User: The target is an RNA methyltransferase from Actinomycetes, possibly just one domain of it.

Target sequence: MVVLDPPRAGAGRKTVEHLSSLGARRIAYVACDPAALARDLAYFRDGGYRVRTLRVFDLFPMTHHVECVAILEPAEKGR

Starting antibody Fv, numbered sequentially along each chain: VH: QVQLVESGGGVVQPGRSLRLSCAASGFTDDINIEHWVRQTTGKGLEWVAIIVDFIDFTYYADSVKGRLTISRDNSKNTLYLQMNSLRVEDTALYYCAREVKDAKTGELLMAIWGQGTMVTVSS VL: DIQMTQSPSTLSASVGDRVTITCRASQSVDDLLAWYQQKPGKAPNLLIYKASSLKSGVPSRFSGSGSGTEFTLTISSLQPDDFATYYCQQDYERWTFGQGTRVEIK

Co-folded model of the target and the binder:
């Protein structure tokens, strides 16, 4: 399992491409920003991963922060 | 040529409902990271909501939580904004916007916008 | 929400002028700052993302700089097509826009 806790800007396309090439069976993605989350998950999808689970927490209403944990896994071959 | 076209705007009384549509055409990807953004003379541009279709993720501005709902019909390639319990403050020109990859860097950017549909809430 | 304040609100300039617009955030947004151009009756058009990265297809006379709380958009030599309203936008915490800067013919 690879655990990714990127900065608020996200991991970015190049980092996600590199991580995707390593062939990990599971990736845990921890995020606090919905824009970075959306883009990085799309980059992982391009890299052959799918979201197995996503949990989203809105625990800090005064700060407007979202806490997210996504578990990623390799998508089926040919998909 | 990629295109987004909003529709469904109109004049309604406070407390009423409207459903906005955003029809997408010409896109070759199915990433579908899409937004609603509204614009007024007084408050300018205000982000309203995001949908990340492929993971069933939605998120809303605090000013619209519980009243507005973003959704998508993939068979029609159409984004929706269901607007309930409308207030005068919801009066705006409503845009849909879609994230697309930059041709040079591949970064996803909020770069494709429709021309907007006008919603007026007044008694 | 993070407040974005632009200055000036209106700017008069001539073709060929160097134009600078500033955007100040109420708290640090790192480099997560975009610039848009909008003409009357049209949707916003993205110019710059991540403070200084030029979107593909945007003329090289546009440039952006800054980080944290202060950002600038520079047009090195104003062209007739550049008379428009310009907005900054942060995506560090949700999405918020500045109030706009209108660039008009002197």

Reply: Every structure and binding outcome discussed here is a computational prediction, not a measurement.

User: Is heavy-chain Phe54Leu with Phe57Leu an upgrade?

Reply: No, a predicted downgrade, so the start remains the working design. In CDR-H2, Phe54 rests on the target's helical Leu41, Ala42 and Arg45, while Phe57 covers target Pro34, Leu37, Leu54 and Val56. The mutant has no reliable pose. Leucine may be too small to replace one or both rings.

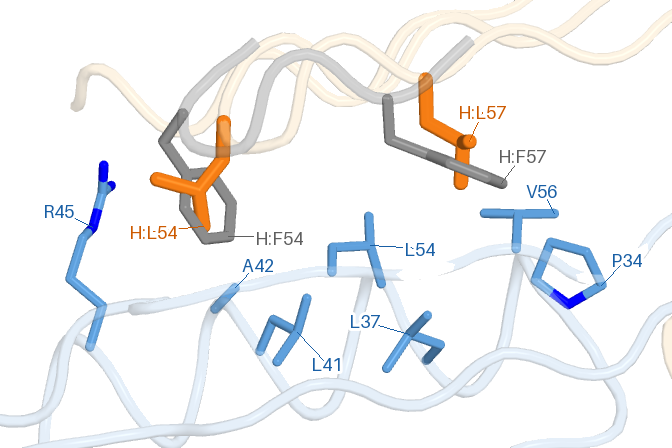
Heavy-chain Phe54Leu and Phe57Leu near target Pro34, Leu37, Leu41 and Arg45, with old side chains gray, new ones orange and target residues blue. Here and below, any dashes link polar atoms that lie close in one sampled model; the discussion ignores those that don't recur across predictions.

User: Could light-chain Asp30Ser with Glu93Ser weaken the interaction with the target?

Reply: Unlikely; it should strengthen it in the model, and this mutant becomes the working design. In CDR-L3, Glu93 lies against target Arg8, whereas Ser93 hydrogen-bonds to it. Position 30 makes no lasting contact either way. The new bond may help, but neither mutation is tested alone.

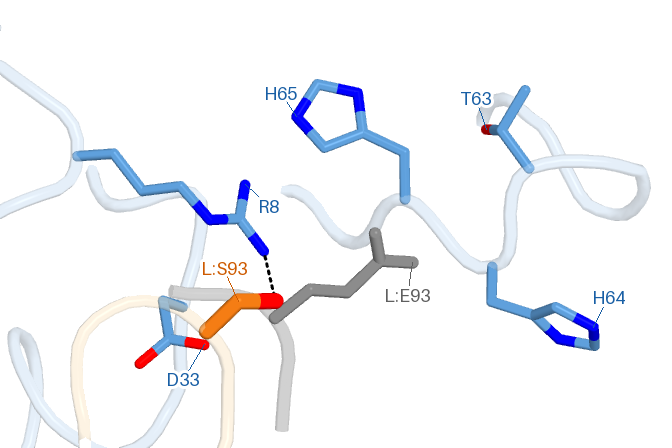
Light-chain Glu93Ser with target Arg8, Asp33 and His64.

User: Is the antibody a worse binder than the working design after heavy-chain Ile55Lys and light-chain Tyr92Asp?

Reply: No, it is predicted to bind about the same, so neither is kept. Lys55 retains target Val51 and exchanges target Leu41 for Leu54. Tyr92 lies on target Arg8 and Ala9; Asp92 instead forms a salt bridge and a backbone hydrogen bond with Arg8. Among other shifts, light-chain Ser93 loses its bond to Arg8 and heavy-chain Asp30 its salt bridge to target Arg45, so gains and losses may cancel.

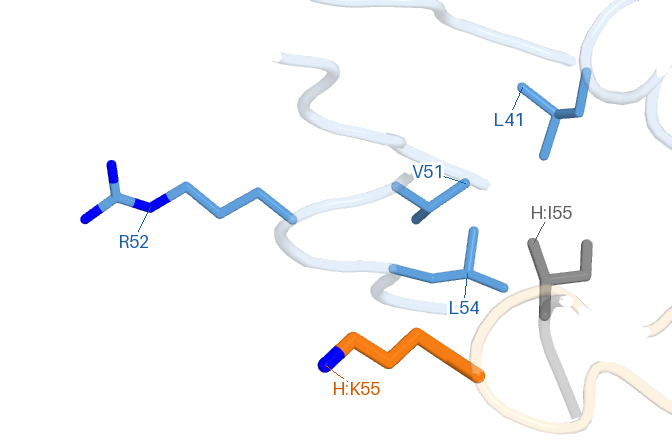
Heavy-chain Ile55Lys with target Leu41, Val51 and Leu54.

User: Is light-chain Ser93Asn with Arg94Ala an upgrade?

Reply: No, more of a sidegrade by prediction, and the working design stands. Asn93 preserves the hydrogen bond to target Arg8 and adds packing. Ala94 gives up arginine's contact with target Pro34 but keeps the backbone hydrogen bond to target Asp33, suggesting the long side chain is dispensable here.

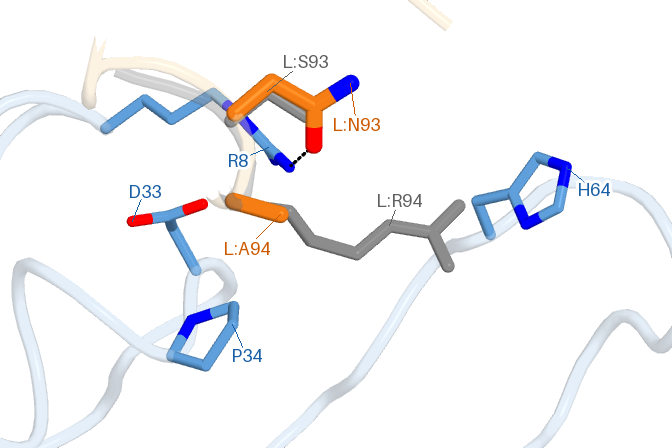
Light-chain Ser93Asn and Arg94Ala with target Arg8, Asp33, Pro34 and His64.

User: Could heavy-chain Leu108Tyr with light-chain Ser93Ala weaken the interaction?

Reply: Yes, it likely weakens it greatly in the model, and both are dropped. Leu108, in CDR-H3, sits against target Arg39 and Tyr43, with a backbone hydrogen bond to the latter, while Ser93 bonds to target Arg8. No dependable pose emerges for the mutant. Tyrosine may crowd the helix, and alanine lacks serine's hydroxyl; either could contribute.

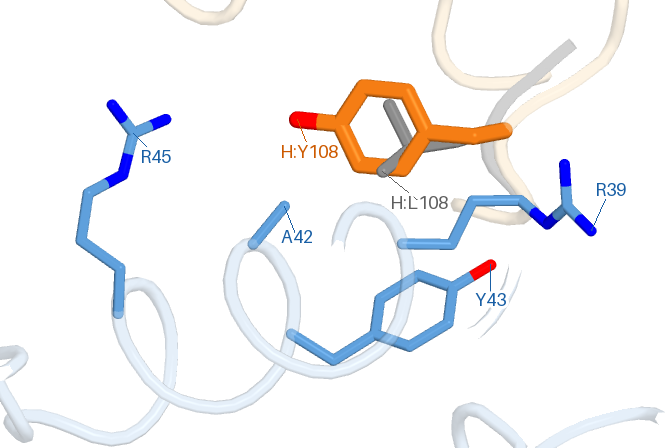
Heavy-chain Leu108Tyr with target Arg39, Ala42 and Tyr43.

User: Does the antibody bind worse after heavy-chain Ile31Leu and Leu109Ala?

Reply: No, it is predicted to bind better, making this the working design. In CDR-H1, Ile31 only grazes target Ala42 and Arg45, whereas Leu31 settles onto both, perhaps because it branches farther from the backbone. Position 109 has no stable target contact before or after, and heavy-chain Glu107 loses its hydrogen bond to target Tyr43. The credit belongs to the pair.

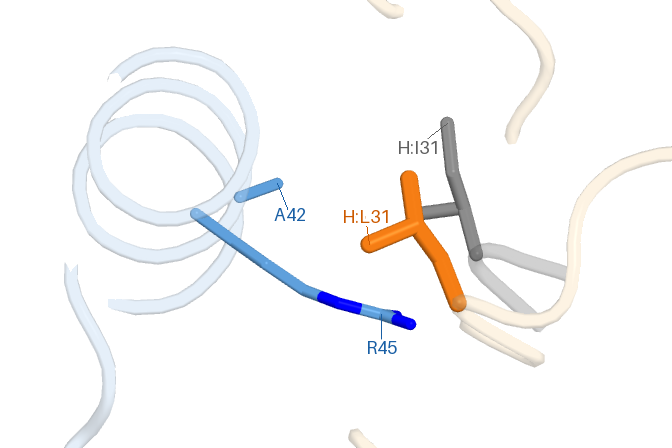
Heavy-chain Ile31Leu with target Ala42 and Arg45.

User: Is heavy-chain Asp56Gly with Ala103Pro an upgrade?

Reply: No, a predicted sidegrade, and neither is carried forward. These positions, in CDR-H2 and CDR-H3, make no persistent target contact in either form, which probably explains why a flexible glycine and a rigid proline are tolerated.

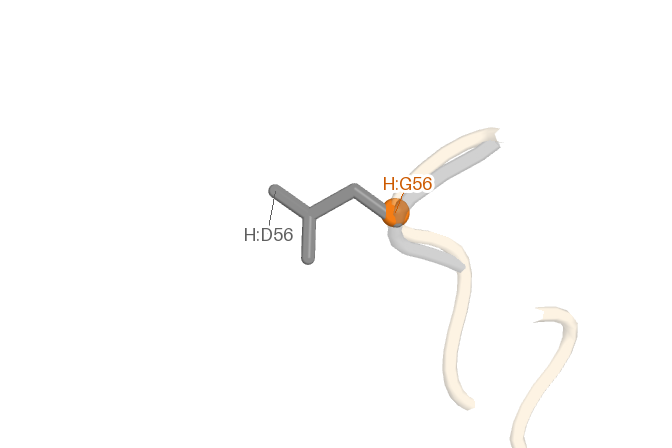
Heavy-chain Asp56Gly, with no target residue near enough to draw.

User: Could heavy-chain Leu31Ile with Asp102Glu weaken the interaction?

Reply: Unlikely; predicted binding stays similar, and the working design is unchanged. Restoring Ile31 reduces the packing on target Ala42 and Arg45 to a light touch, while position 102 stays out of steady contact. Heavy-chain Asp62 gains packing on target His64. The result cautions against crediting Leu31 alone for the earlier improvement.

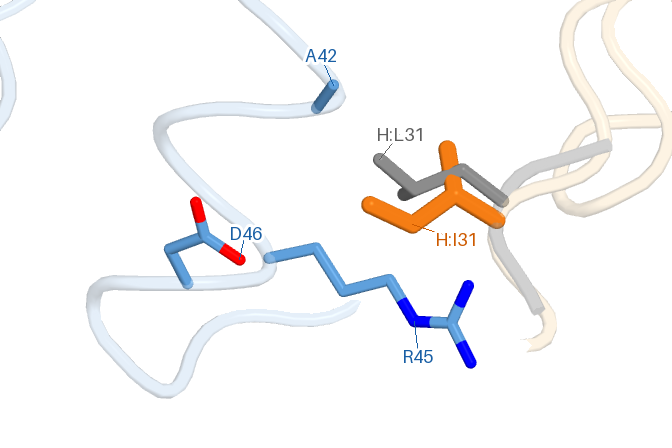
Heavy-chain Leu31Ile with target Ala42, Arg45 and Asp46.

User: Is it a worse binder after heavy-chain Lys101Arg and light-chain Leu32Ala?

Reply: No, modelled binding is about the same, so neither is adopted. Arg101 keeps lysine's salt bridge with target Asp46 but approaches the like-charged target Arg13. Ala32 loses leucine's contact with target Ala9. In possible compensation, heavy-chain Ile33 packs against target Ala38 and heavy-chain Glu99 pairs with target Arg39.

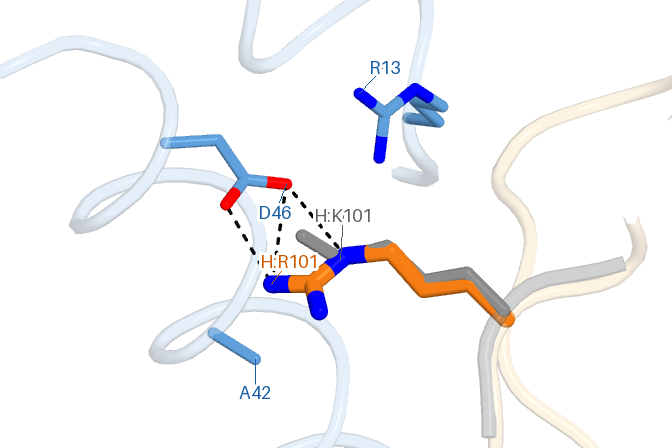
Heavy-chain Lys101Arg with target Arg13, Ala42 and Asp46.

User: Is heavy-chain Tyr59Met with Lys101Asp an upgrade?

Reply: No, a large predicted downgrade, and both are discarded. Tyr59 lies on target Pro34 and Val66, and Lys101 pairs with target Asp46. The mutant cannot be placed with confidence. Aspartate would set one negative charge against another, and methionine removes a flat packing surface, but their effects cannot be separated.

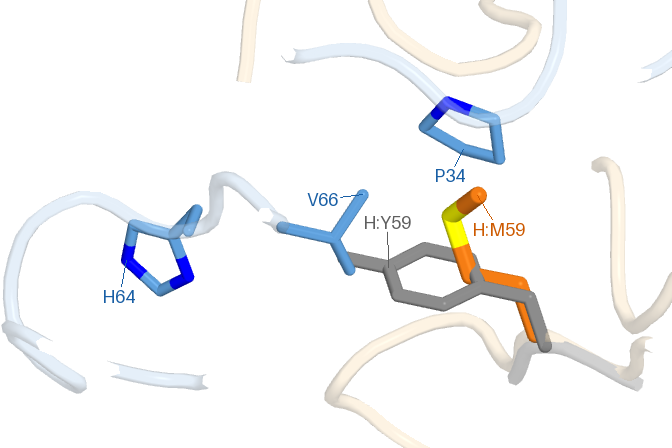
Heavy-chain Tyr59Met, laid onto the earlier design's pose, with target Pro34, His64 and Val66.

User: Could light-chain Ser30Tyr with Asp91Val weaken the interaction?

Reply: Yes, the prediction is that it does, so the working design stays. Position 30 just brushes target Ala9 as either residue. Asp91, in CDR-L3, forms a salt bridge with target Arg39, whereas Val91 offers only a backbone hydrogen bond. The missing charge is the likelier cause, and a new bond from light-chain Ser93 to target Asp33 does not appear to make up for it.

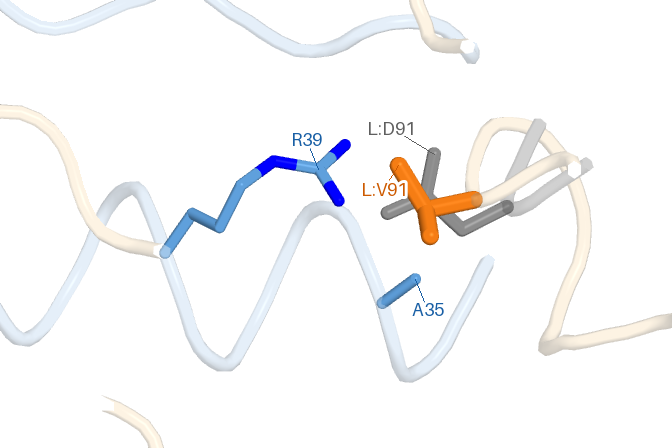
Light-chain Asp91Val with target Ala35 and Arg39.

User: Does it bind worse after heavy-chain Ile50Leu and Phe57Met?

Reply: Yes, it is predicted to bind far worse, and neither is kept. Met57 still reaches target Pro34 and Leu37 but loses Leu54 and Val56 on the target's strand. Position 50 merely shifts a faint contact from target Ala38 to Pro34, and light-chain Trp95 loses its packing on that proline. Together with the Phe57Leu mutant, this suggests the ring is needed to span helix and strand.

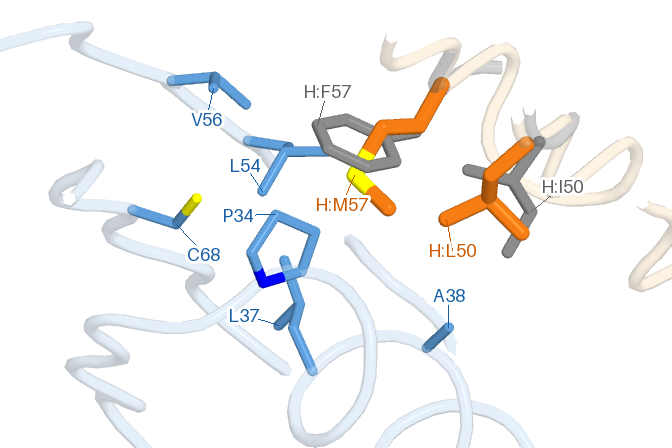
Heavy-chain Ile50Leu and Phe57Met with target Pro34, Leu37, Ala38, Leu54 and Val56.

User: Is heavy-chain Leu31Arg with Tyr59Ser an upgrade?

Reply: No, a predicted downgrade, leaving the working design in place. Arg31 keeps target Ala42 and trades packing on target Arg45 for a salt bridge with target Asp46. Ser59 retains target Pro34 but no longer reaches Val66. Losing the ring may outweigh the new charge pair, though arginine could carry its own cost.

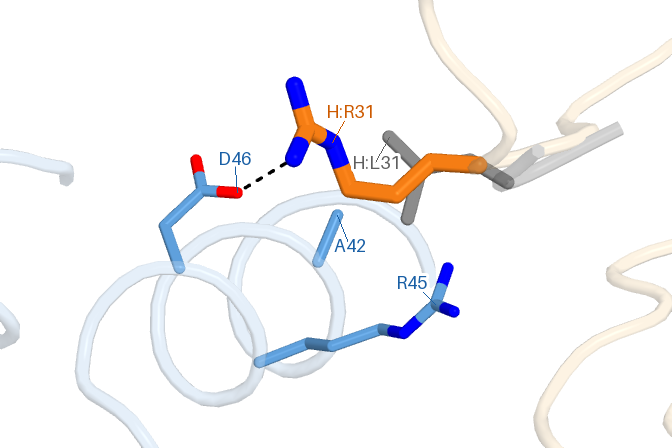
Heavy-chain Leu31Arg with target Ala42, Arg45 and Asp46.

User: Could heavy-chain Lys101Arg with light-chain Ser53Asn weaken the interaction?

Reply: Unlikely; it should stay similar in the model, and neither is retained. Arg101 again preserves the salt bridge to target Asp46 while nearing target Arg13. Position 53, in CDR-L2, has no regular target contact either way. Either positive residue seems to serve at 101.

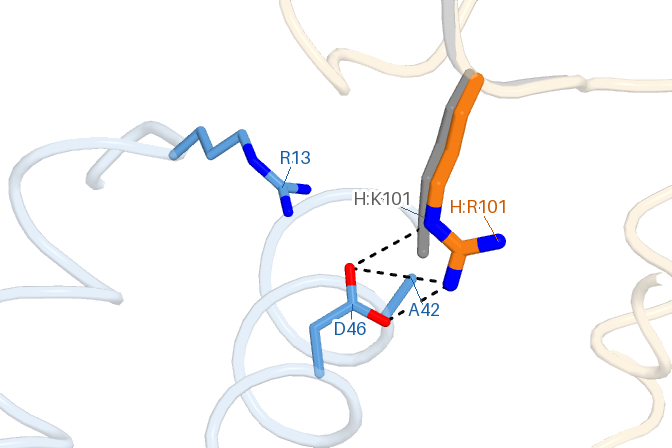
Heavy-chain Lys101Arg beside target Arg13 and Asp46.

User: Is it a worse binder than the working design after heavy-chain Ile55Val and Tyr59Phe?

Reply: No, it is predicted to bind better, and both are carried forward. Val55 keeps target Leu41 and Val51 while releasing Leu37. Phe59 covers target Pro34 and Val66 just as tyrosine does, so the hydroxyl seems unnecessary. Light-chain Arg94 gains a hydrogen bond to the backbone of target His64. These small shifts do not clearly explain the gain.

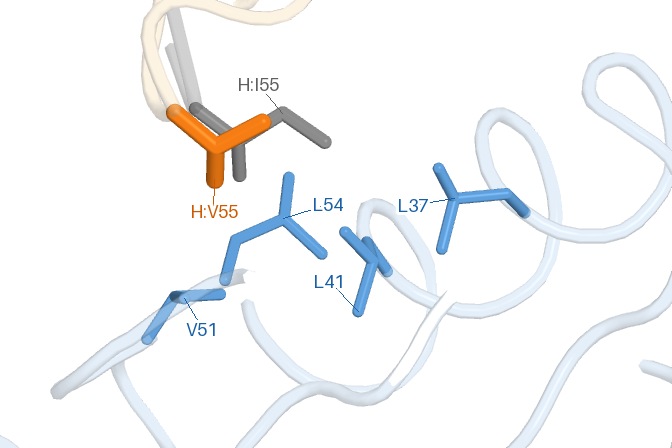
Heavy-chain Ile55Val with target Leu37, Leu41, Val51 and Leu54.

User: Which design is best overall?

Reply: That last mutant, predicted to bind far better than the start, with a confidently modelled interface. It carries heavy-chain Ile31Leu, Ile55Val, Tyr59Phe and Leu109Ala, plus light-chain Asp30Ser and Glu93Ser.

Final sequence: VH: QVQLVESGGGVVQPGRSLRLSCAASGFTDDLNIEHWVRQTTGKGLEWVAIIVDFVDFTFYADSVKGRLTISRDNSKNTLYLQMNSLRVEDTALYYCAREVKDAKTGELAMAIWGQGTMVTVSS VL: DIQMTQSPSTLSASVGDRVTITCRASQSVSDLLAWYQQKPGKAPNLLIYKASSLKSGVPSRFSGSGSGTEFTLTISSLQPDDFATYYCQQDYSRWTFGQGTRVEIK

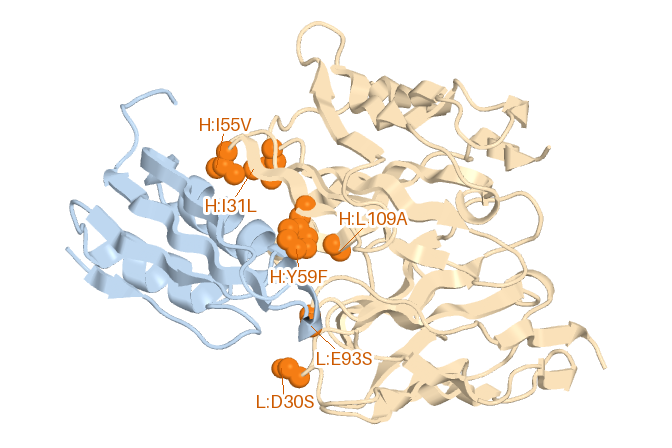
The final complex, with the target pale blue, the binder pale orange and side chains that differ from the start as orange spheres.

User: What does this target want from a binder?

Reply: The predictions favor aromatic rings at heavy-chain 54, 57 and 59, covering the target's hydrophobic surface from Pro34, Leu37 and Leu41 across to Leu54, Val56 and Val66. Aliphatic residues suit the neighboring sites: valine at heavy-chain 55, leucine or isoleucine at 31, and leucine at 108 against target Arg39 and Tyr43.

Around that core they favor complementary charges: lysine or arginine at heavy-chain 101 for target Asp46, and aspartate at light-chain 91 for target Arg39. Heavy-chain Asp30 and Lys65 also pair with target Arg45 and Asp58, though neither is varied. Serine or asparagine at light-chain 93 supplies a hydrogen bond to target Arg8.

They argue against replacing the CDR-H2 rings with nonaromatic side chains, putting an acid at heavy-chain 101, enlarging heavy-chain 108 or removing the charge at light-chain 91. Because the mutations come in pairs, each of these warnings is an inference.